# Shaping a minibinder for the bacterial protein HU

How does a binder grip a surface that offers mostly hydrocarbon and backbone? This site on HU, a bacterial DNA-binding protein, is rich in alanine and leucine, with two aromatic rings and a scattering of polar and charged groups. A 69-residue minibinder has to cover the nonpolar parts without leaving buried polar atoms unpaired.

Target sequence: MTRADLVTSMAAASGWSKAATDRALRALLASIRTSLKRGQPVTLVGFGTFSVSRRKPRKGKNPRTGQPMNVVGGRTPRFKPSKELKRAVR

Starting binder: MTESERIRRRMRRLFRRARAVERALRELPPGETVRRAQLQAELGYLLLRYAVSSTELRVVEAEEAAAAQ

Predicted complex (target, then binder):
């Protein structure tokens, strides 16, 4: 399913024009991207939740030398699918 | 109130909110780029919620029809 197919489906469900739906969808996707850059989760009812997880720095070993080293923490995007989406892909 | 009636009420509320947002977009002065983007994103979310509710309604109505037999 492409973005165009999604726009068609959403417009058909509501009776909104495809052009208005496409503009609104583009703005929603941009907002999700911006929210995730700020570390703010986004929940889409019936689809899932986008979020960013943080991993703490930890101690580990250099795999090349075996010497102790600090393992840098980081941020990683996460997606938690809703129950409806999980069932749809089985 | 049945689950299908609850979903239909939610869909009507979502539709009314979407119309209000679309009106606000039409009335927004040129040059309000940040506000326009916010309203467009809100409209996108409302329309997505409406579409998901429409699919949910079909499933629930089928379940209710089967239970009534």
């Amino acid at each position: 399913m492409t973005r165009a197919d999604l726009v068609t489906s959403m417009a058909a469900a509501s009776g909104w024009s495809k052009a208005a739906t496409d503009r609104a969808l583009r703005a929603l996707l941009a907002s999700i991207r911006t929210s995730l850059k700020r570390g703010q989760p986004v929940t889409l009812v019936g689809f899932g939740t986008f979020s960013v997880s943080r991993r703490k720095p930890r101690k580990g070993k250099n795999p090349r030398t075996g010497q102790p080293m600090n393992v840098v923490g980081g941020r990683t995007p996460r997606f938690k699918p809703s129950k409806e989406l999980k069932r749809a892909v089985r | 109130m049945t689950e299908s009636e609850r979903i239909r009420r939610r869909m009507r509320r979502l539709f009314r909110r979407a119309r209000a947002v679309e009106r606000a977009l039409r009335e927004l002065p040129p040059g309000e780029t940040v506000r326009r983007a916010q309203l467009q994103a809100e409209l996108g979310y409302l329309l997505l919620r409406y579409a998901v509710s429409s699919t949910e309604l079909r499933v629930v109505e089928a379940e209710e029809a089967a239970a009534a037999q």

All structures here are computer models, and all binding effects are predicted from them rather than measured. Each variant makes substitutions in the running best, which is initially the starting binder.

## 1. A18L

Binder A18, in helix 1, rests against target W16. Should we expect A18L to improve the binder?

No, expect a decline. The model finds no convincing bound arrangement, possibly because leucine needs more room beside the tryptophan.

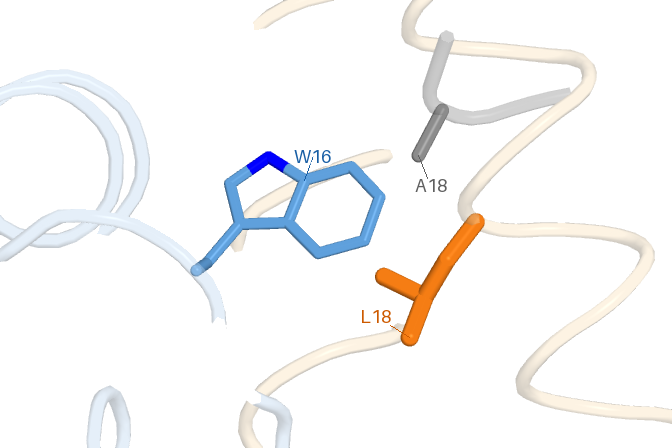
A18L beside target W16, with the old side chain gray, the new one orange and target residues blue. Only one of the repeated predictions is pictured each time, with dashes for its possible hydrogen bonds; only those that persist from model to model count as bonds in the text.

## 2. Y45L

Binder Y45, in helix 2, lies against target L44. Does Y45L favour or disfavour binding?

It strongly disfavours predicted binding, and the binder's placement becomes uncertain. In this design, the interface may depend on the broad tyrosine ring.

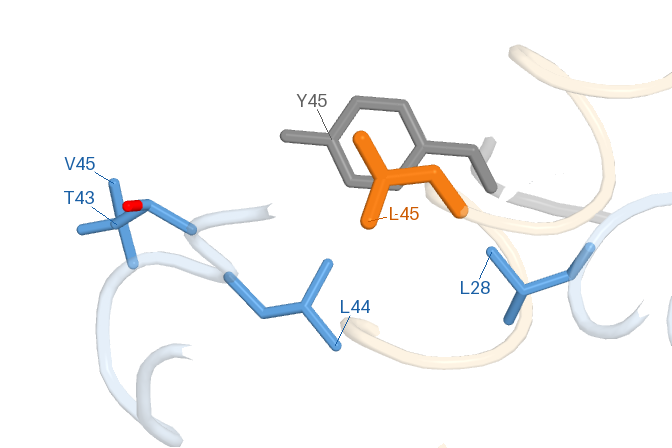
Y45L with target L28, T43, L44 and V45.

## 3. A51I

Binder A51, in helix 2, touches target M10. What happens to binding with A51I?

Predicted binding deteriorates. Isoleucine still meets M10 and binder V52 gains target E84, but binder F15 and Y50 lose target W16 and S14, respectively. The added bulk may shift the binder.

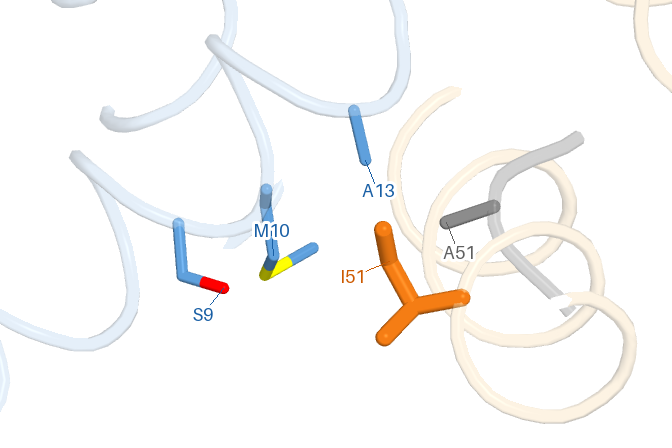
A51I with target S9, M10 and A13.

## 4. Y50D

Binder Y50, in helix 2, covers target A13 and S14. Should we keep or toss Y50D?

Toss it, as predicted binding worsens sharply. No reliable complex emerges, perhaps because a short, charged aspartate cannot cover that surface.

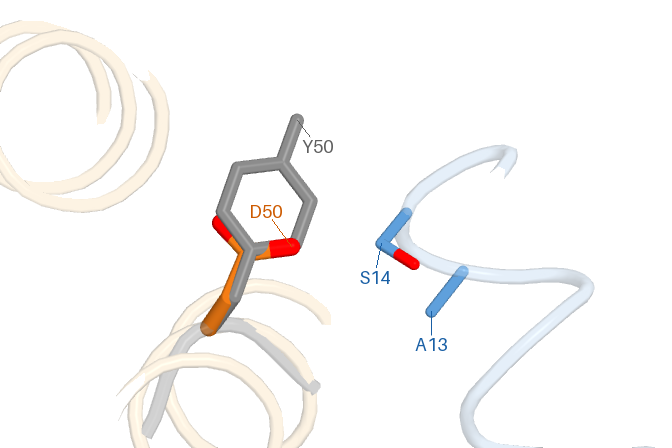
Y50D laid onto the earlier design's pose, near target A13 and S14.

## 5. E22W and Y45V

Binder E22, in helix 1, contacts target W16, while binder Y45 meets target L44. Is binding lost with E22W and Y45V?

Yes, predicted binding falls steeply. The model cannot place the binder with confidence, and the effects of the two substitutions cannot be separated.

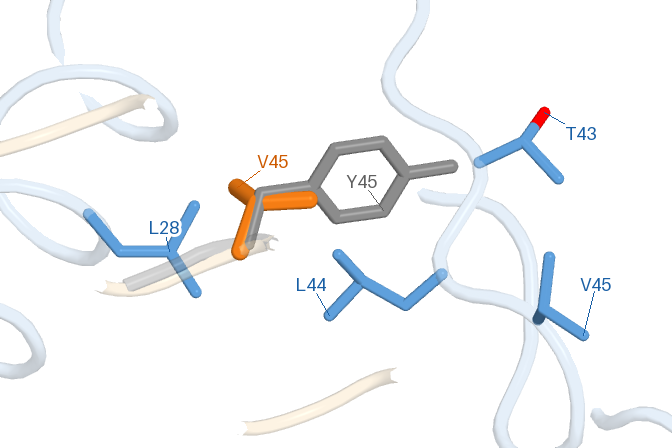
Y45V laid onto the earlier design's pose, near target L28, L44 and V45.

## 6. E22K

If E22K reverses the binder's charge against target W16, should we expect improvement?

No, expect a large decline, with no dependable docking. Glutamate can accept a hydrogen bond from the tryptophan ring's NH, and lysine's inability to do so may matter.

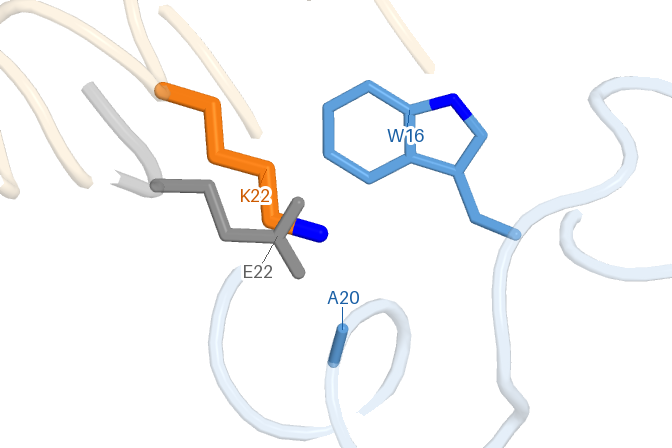
E22K with target W16 and A20.

## 7. E22R

Does E22R, replacing the same glutamate against target W16, favour or disfavour binding?

It disfavours modelled binding. Arginine still lies on W16, and binder E56 gains contact with target A88. Arginine's flat end may suit the ring better than lysine does, though it cannot accept a hydrogen bond either.

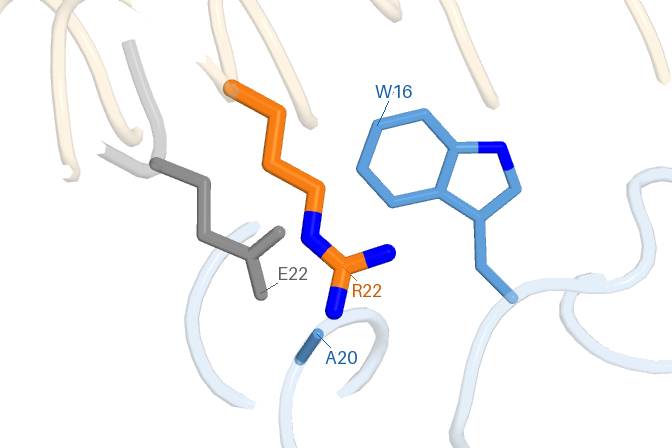
E22R with target W16 and A20.

## 8. A18E and E22I

Binder A18 and E22 both touch target W16. What happens when the binder carries A18E and E22I?

Predicted binding deteriorates greatly, leaving no trustworthy arrangement. Crowding the ring with a new charge, or removing its polar neighbour, could be responsible.

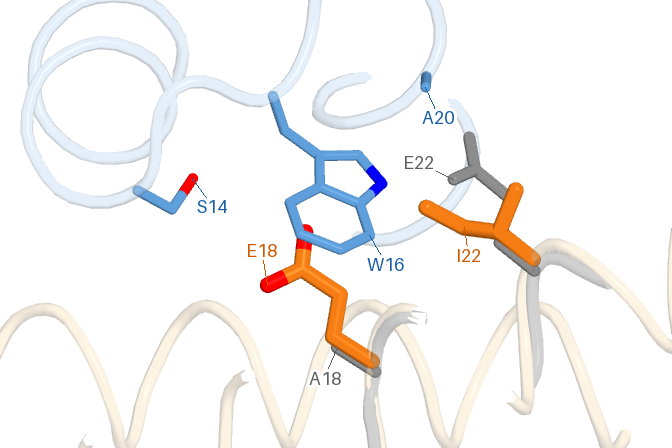
A18E and E22I laid onto the earlier design's pose, near target S14, W16 and A20.

## 9. L43Y

Binder L43, in helix 2, nestles against target W16 and A24. Is L43Y one to keep or toss?

Toss it, since computed binding is much worse. The binder's position is unresolved, and a rigid, longer tyrosine may not fit leucine's space.

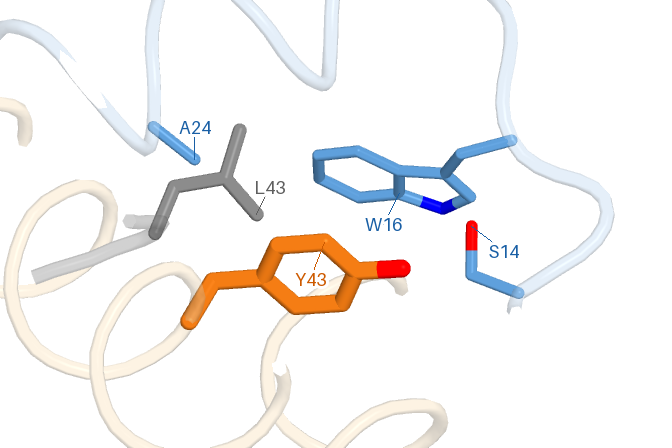
L43Y with target S14, W16 and A24.

## 10. F15Y and L43D

Binder F15, in helix 1, meets target W16, and binder L43 meets target W16 and A24. Is binding lost with F15Y and L43D?

Yes, a large loss is predicted, with no credible complex. Burying aspartate's charge is a plausible cost, although neither substitution is tested alone.

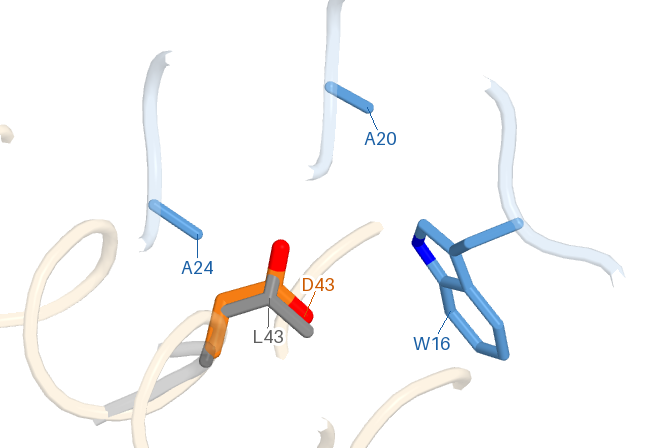
L43D laid onto the earlier design's pose, near target W16, A20 and A24.

## 11. Y50K

If Y50K replaces the binder's ring over target A13 and S14, should we expect improvement?

No, expect a decline. Lysine hydrogen-bonds to the backbone of target A13, but that apparently does not repay the lost packing.

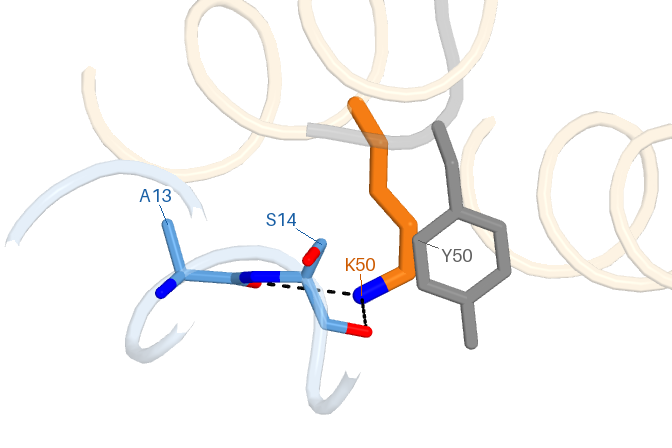
Y50K with target A13 and S14.

## 12. G44A and V52L

In helix 2, binder G44 grazes target M10, A24, L25 and L28, while binder V52 brushes target G46. Do G44A and V52L together favour binding?

They strongly disfavour predicted binding, and no clear placement emerges. Glycine may allow a close approach that even a methyl group blocks, but V52L could also be responsible.

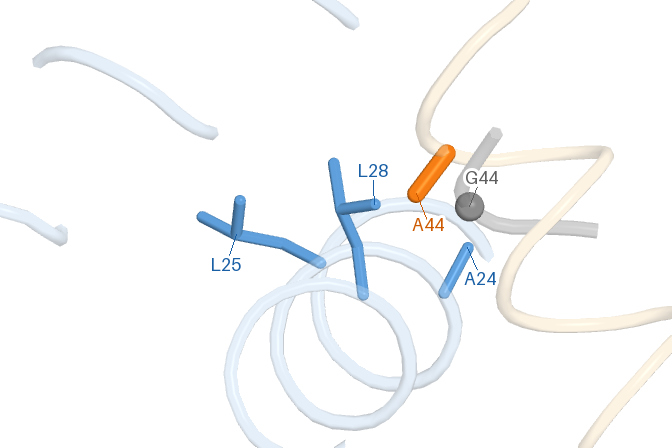
G44A with target A24, L25 and L28.

## 13. E22D and L43G

Binder E22 and L43 flank target W16, with L43 also touching target A24. What happens with E22D and L43G?

Predicted binding drops sharply, and the docking is uncertain. Both side chains shrink, possibly uncovering the tryptophan, and glycine may also loosen the helix.

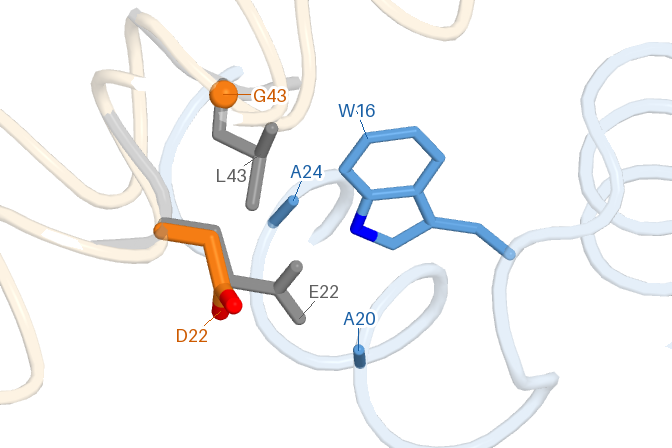
L43G and E22D laid onto the earlier design's pose, near target W16, A20 and A24.

## 14. A41L

Binder A41, in helix 2, sits against target A27. Keep or toss A41L?

Toss it, as binding is expected to be far weaker. The model offers no reliable fit, perhaps because leucine forces apart helices that meet alanine to alanine.

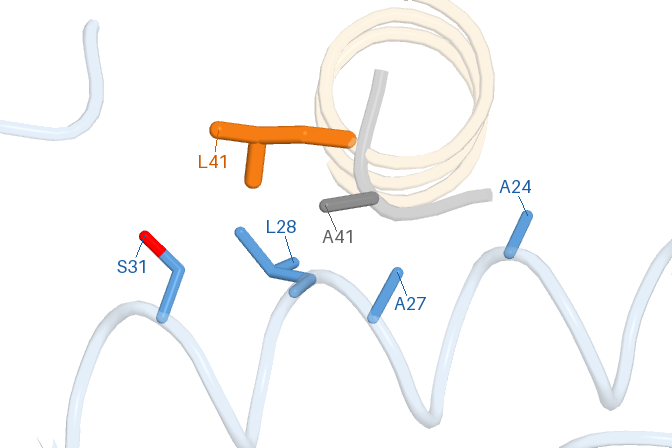
A41L with target A24, A27, L28 and S31.

## 15. E22Y

Is binding lost when E22Y replaces the binder's glutamate against target W16 with an aromatic ring?

Yes, modelled binding declines greatly, without a convincing complex. Tyrosine may be too bulky, or a poor substitute for the carboxylate. The starting binder remains the running best.

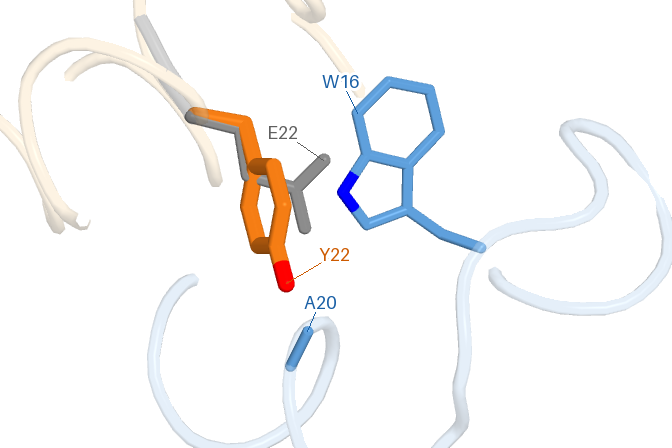
E22Y laid onto the earlier design's pose, near target W16 and A20.

## 16. V52I and V59R

In helix 2, binder V52 only skims target G46, and binder V59 has no consistent target contact. Should we expect improvement from V52I and V59R?

Yes, improvement is expected, and both enter the running best. Binder I52 now meets target F47, and binder L48 gains target M10, while R59 finds no steady partner. Better nonpolar packing is a plausible reason, but neither substitution can be credited alone.

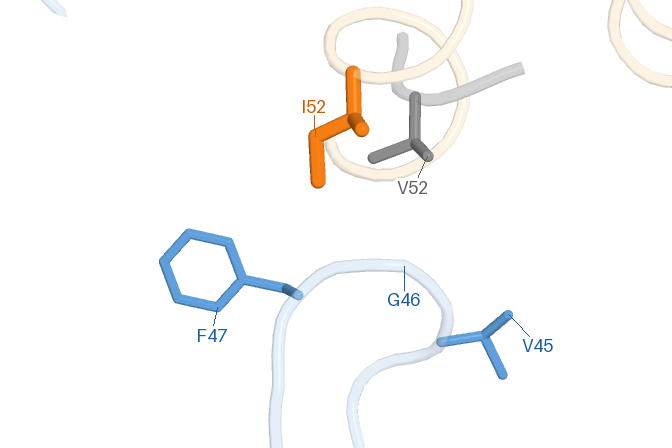
V52I with target V45, G46 and F47.

## 17. F15H

Binder F15 leans on target W16. Does F15H favour or disfavour binding?

It favours predicted binding and joins the running best. Histidine retains the W16 contact and hydrogen-bonds to the backbone of target S14. The gain probably comes from adding a polar bond while preserving ring packing.

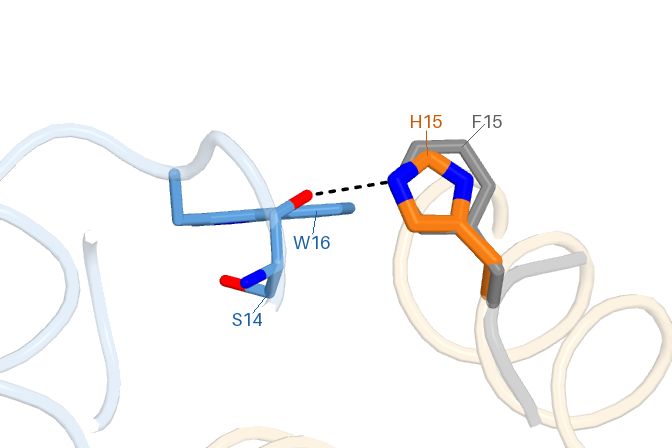
F15H with target S14 and W16.

## 18. Y45L

In the running best, binder Y45 touches target L44 and hydrogen-bonds to the backbone of target V45. What happens with Y45L in this setting?

Predicted binding improves greatly, and the substitution is kept. Leucine gives up the hydrogen bond but contacts target L28 and L44. Binder L48 gains target F47, and binder R10 rests against target E84 in a salt bridge.

The same substitution fares badly in variant 2. Presumably V52I, V59R and F15H, or some of them, secure the binder enough for leucine to settle into this nonpolar patch.

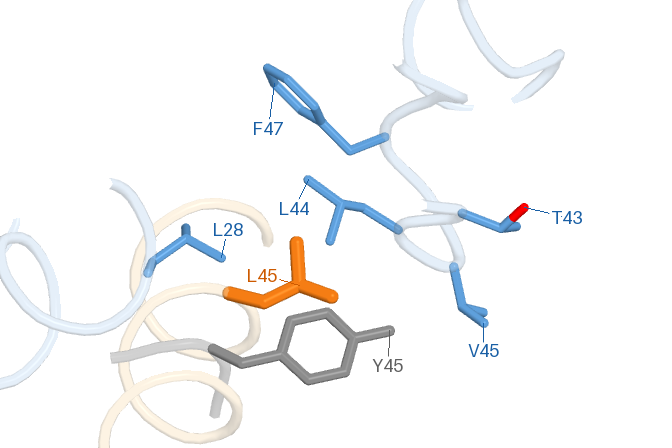
Y45L with target L28, L44, V45 and F47.

## Which design comes out best?

Variant 18, carrying F15H, Y45L, V52I and V59R, has a confidently modelled interface and is predicted to bind far better than the start.

Final binder: MTESERIRRRMRRLHRRARAVERALRELPPGETVRRAQLQAELGLLLLRYAISSTELRRVEAEEAAAAQ

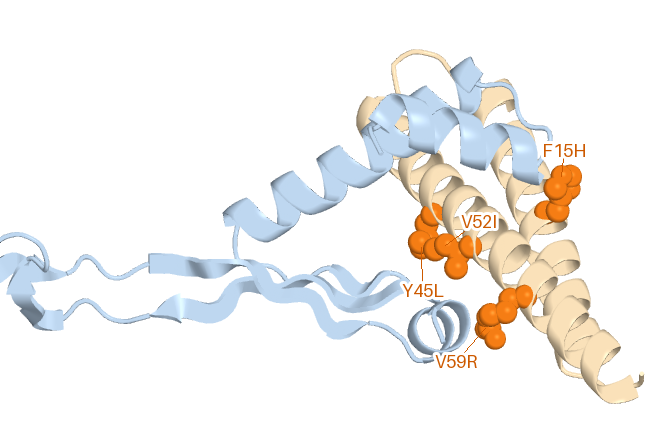
The final complex, with the target pale blue, the binder pale orange and side chains that differ from the start as orange spheres.

## What does this target want from a binder?

The predictions favour enclosing target W16 with binder H15, A18, R19, E22, L43 and L47. Position 15 suits a ring that can hydrogen-bond, and position 43 suits leucine. Every variant replacing binder E22 fares worse, and in the final model this glutamate hydrogen-bonds to W16.

Along helix 2, they favour branched nonpolar side chains at binder positions 45, 48 and 52, together covering target M10, L28, L44, F47 and L85. Leucine at 45 helps only in the later design. Binder Y50 supplies a ring over target A13 and S14.

Polar contacts complete the final model, though no variant isolates them. Binder R10 and R49 form salt bridges with target E84, as binder E3 does with target R87. Binder R59 hydrogen-bonds to the backbone of target R87 and R90, despite lying near R90's like charge.

The predictions favour keeping binder positions 18, 41 and 51 small, and possibly 44 too. They argue against adding bulk there, putting tyrosine at 43, or trading the ring at 50 for a charge.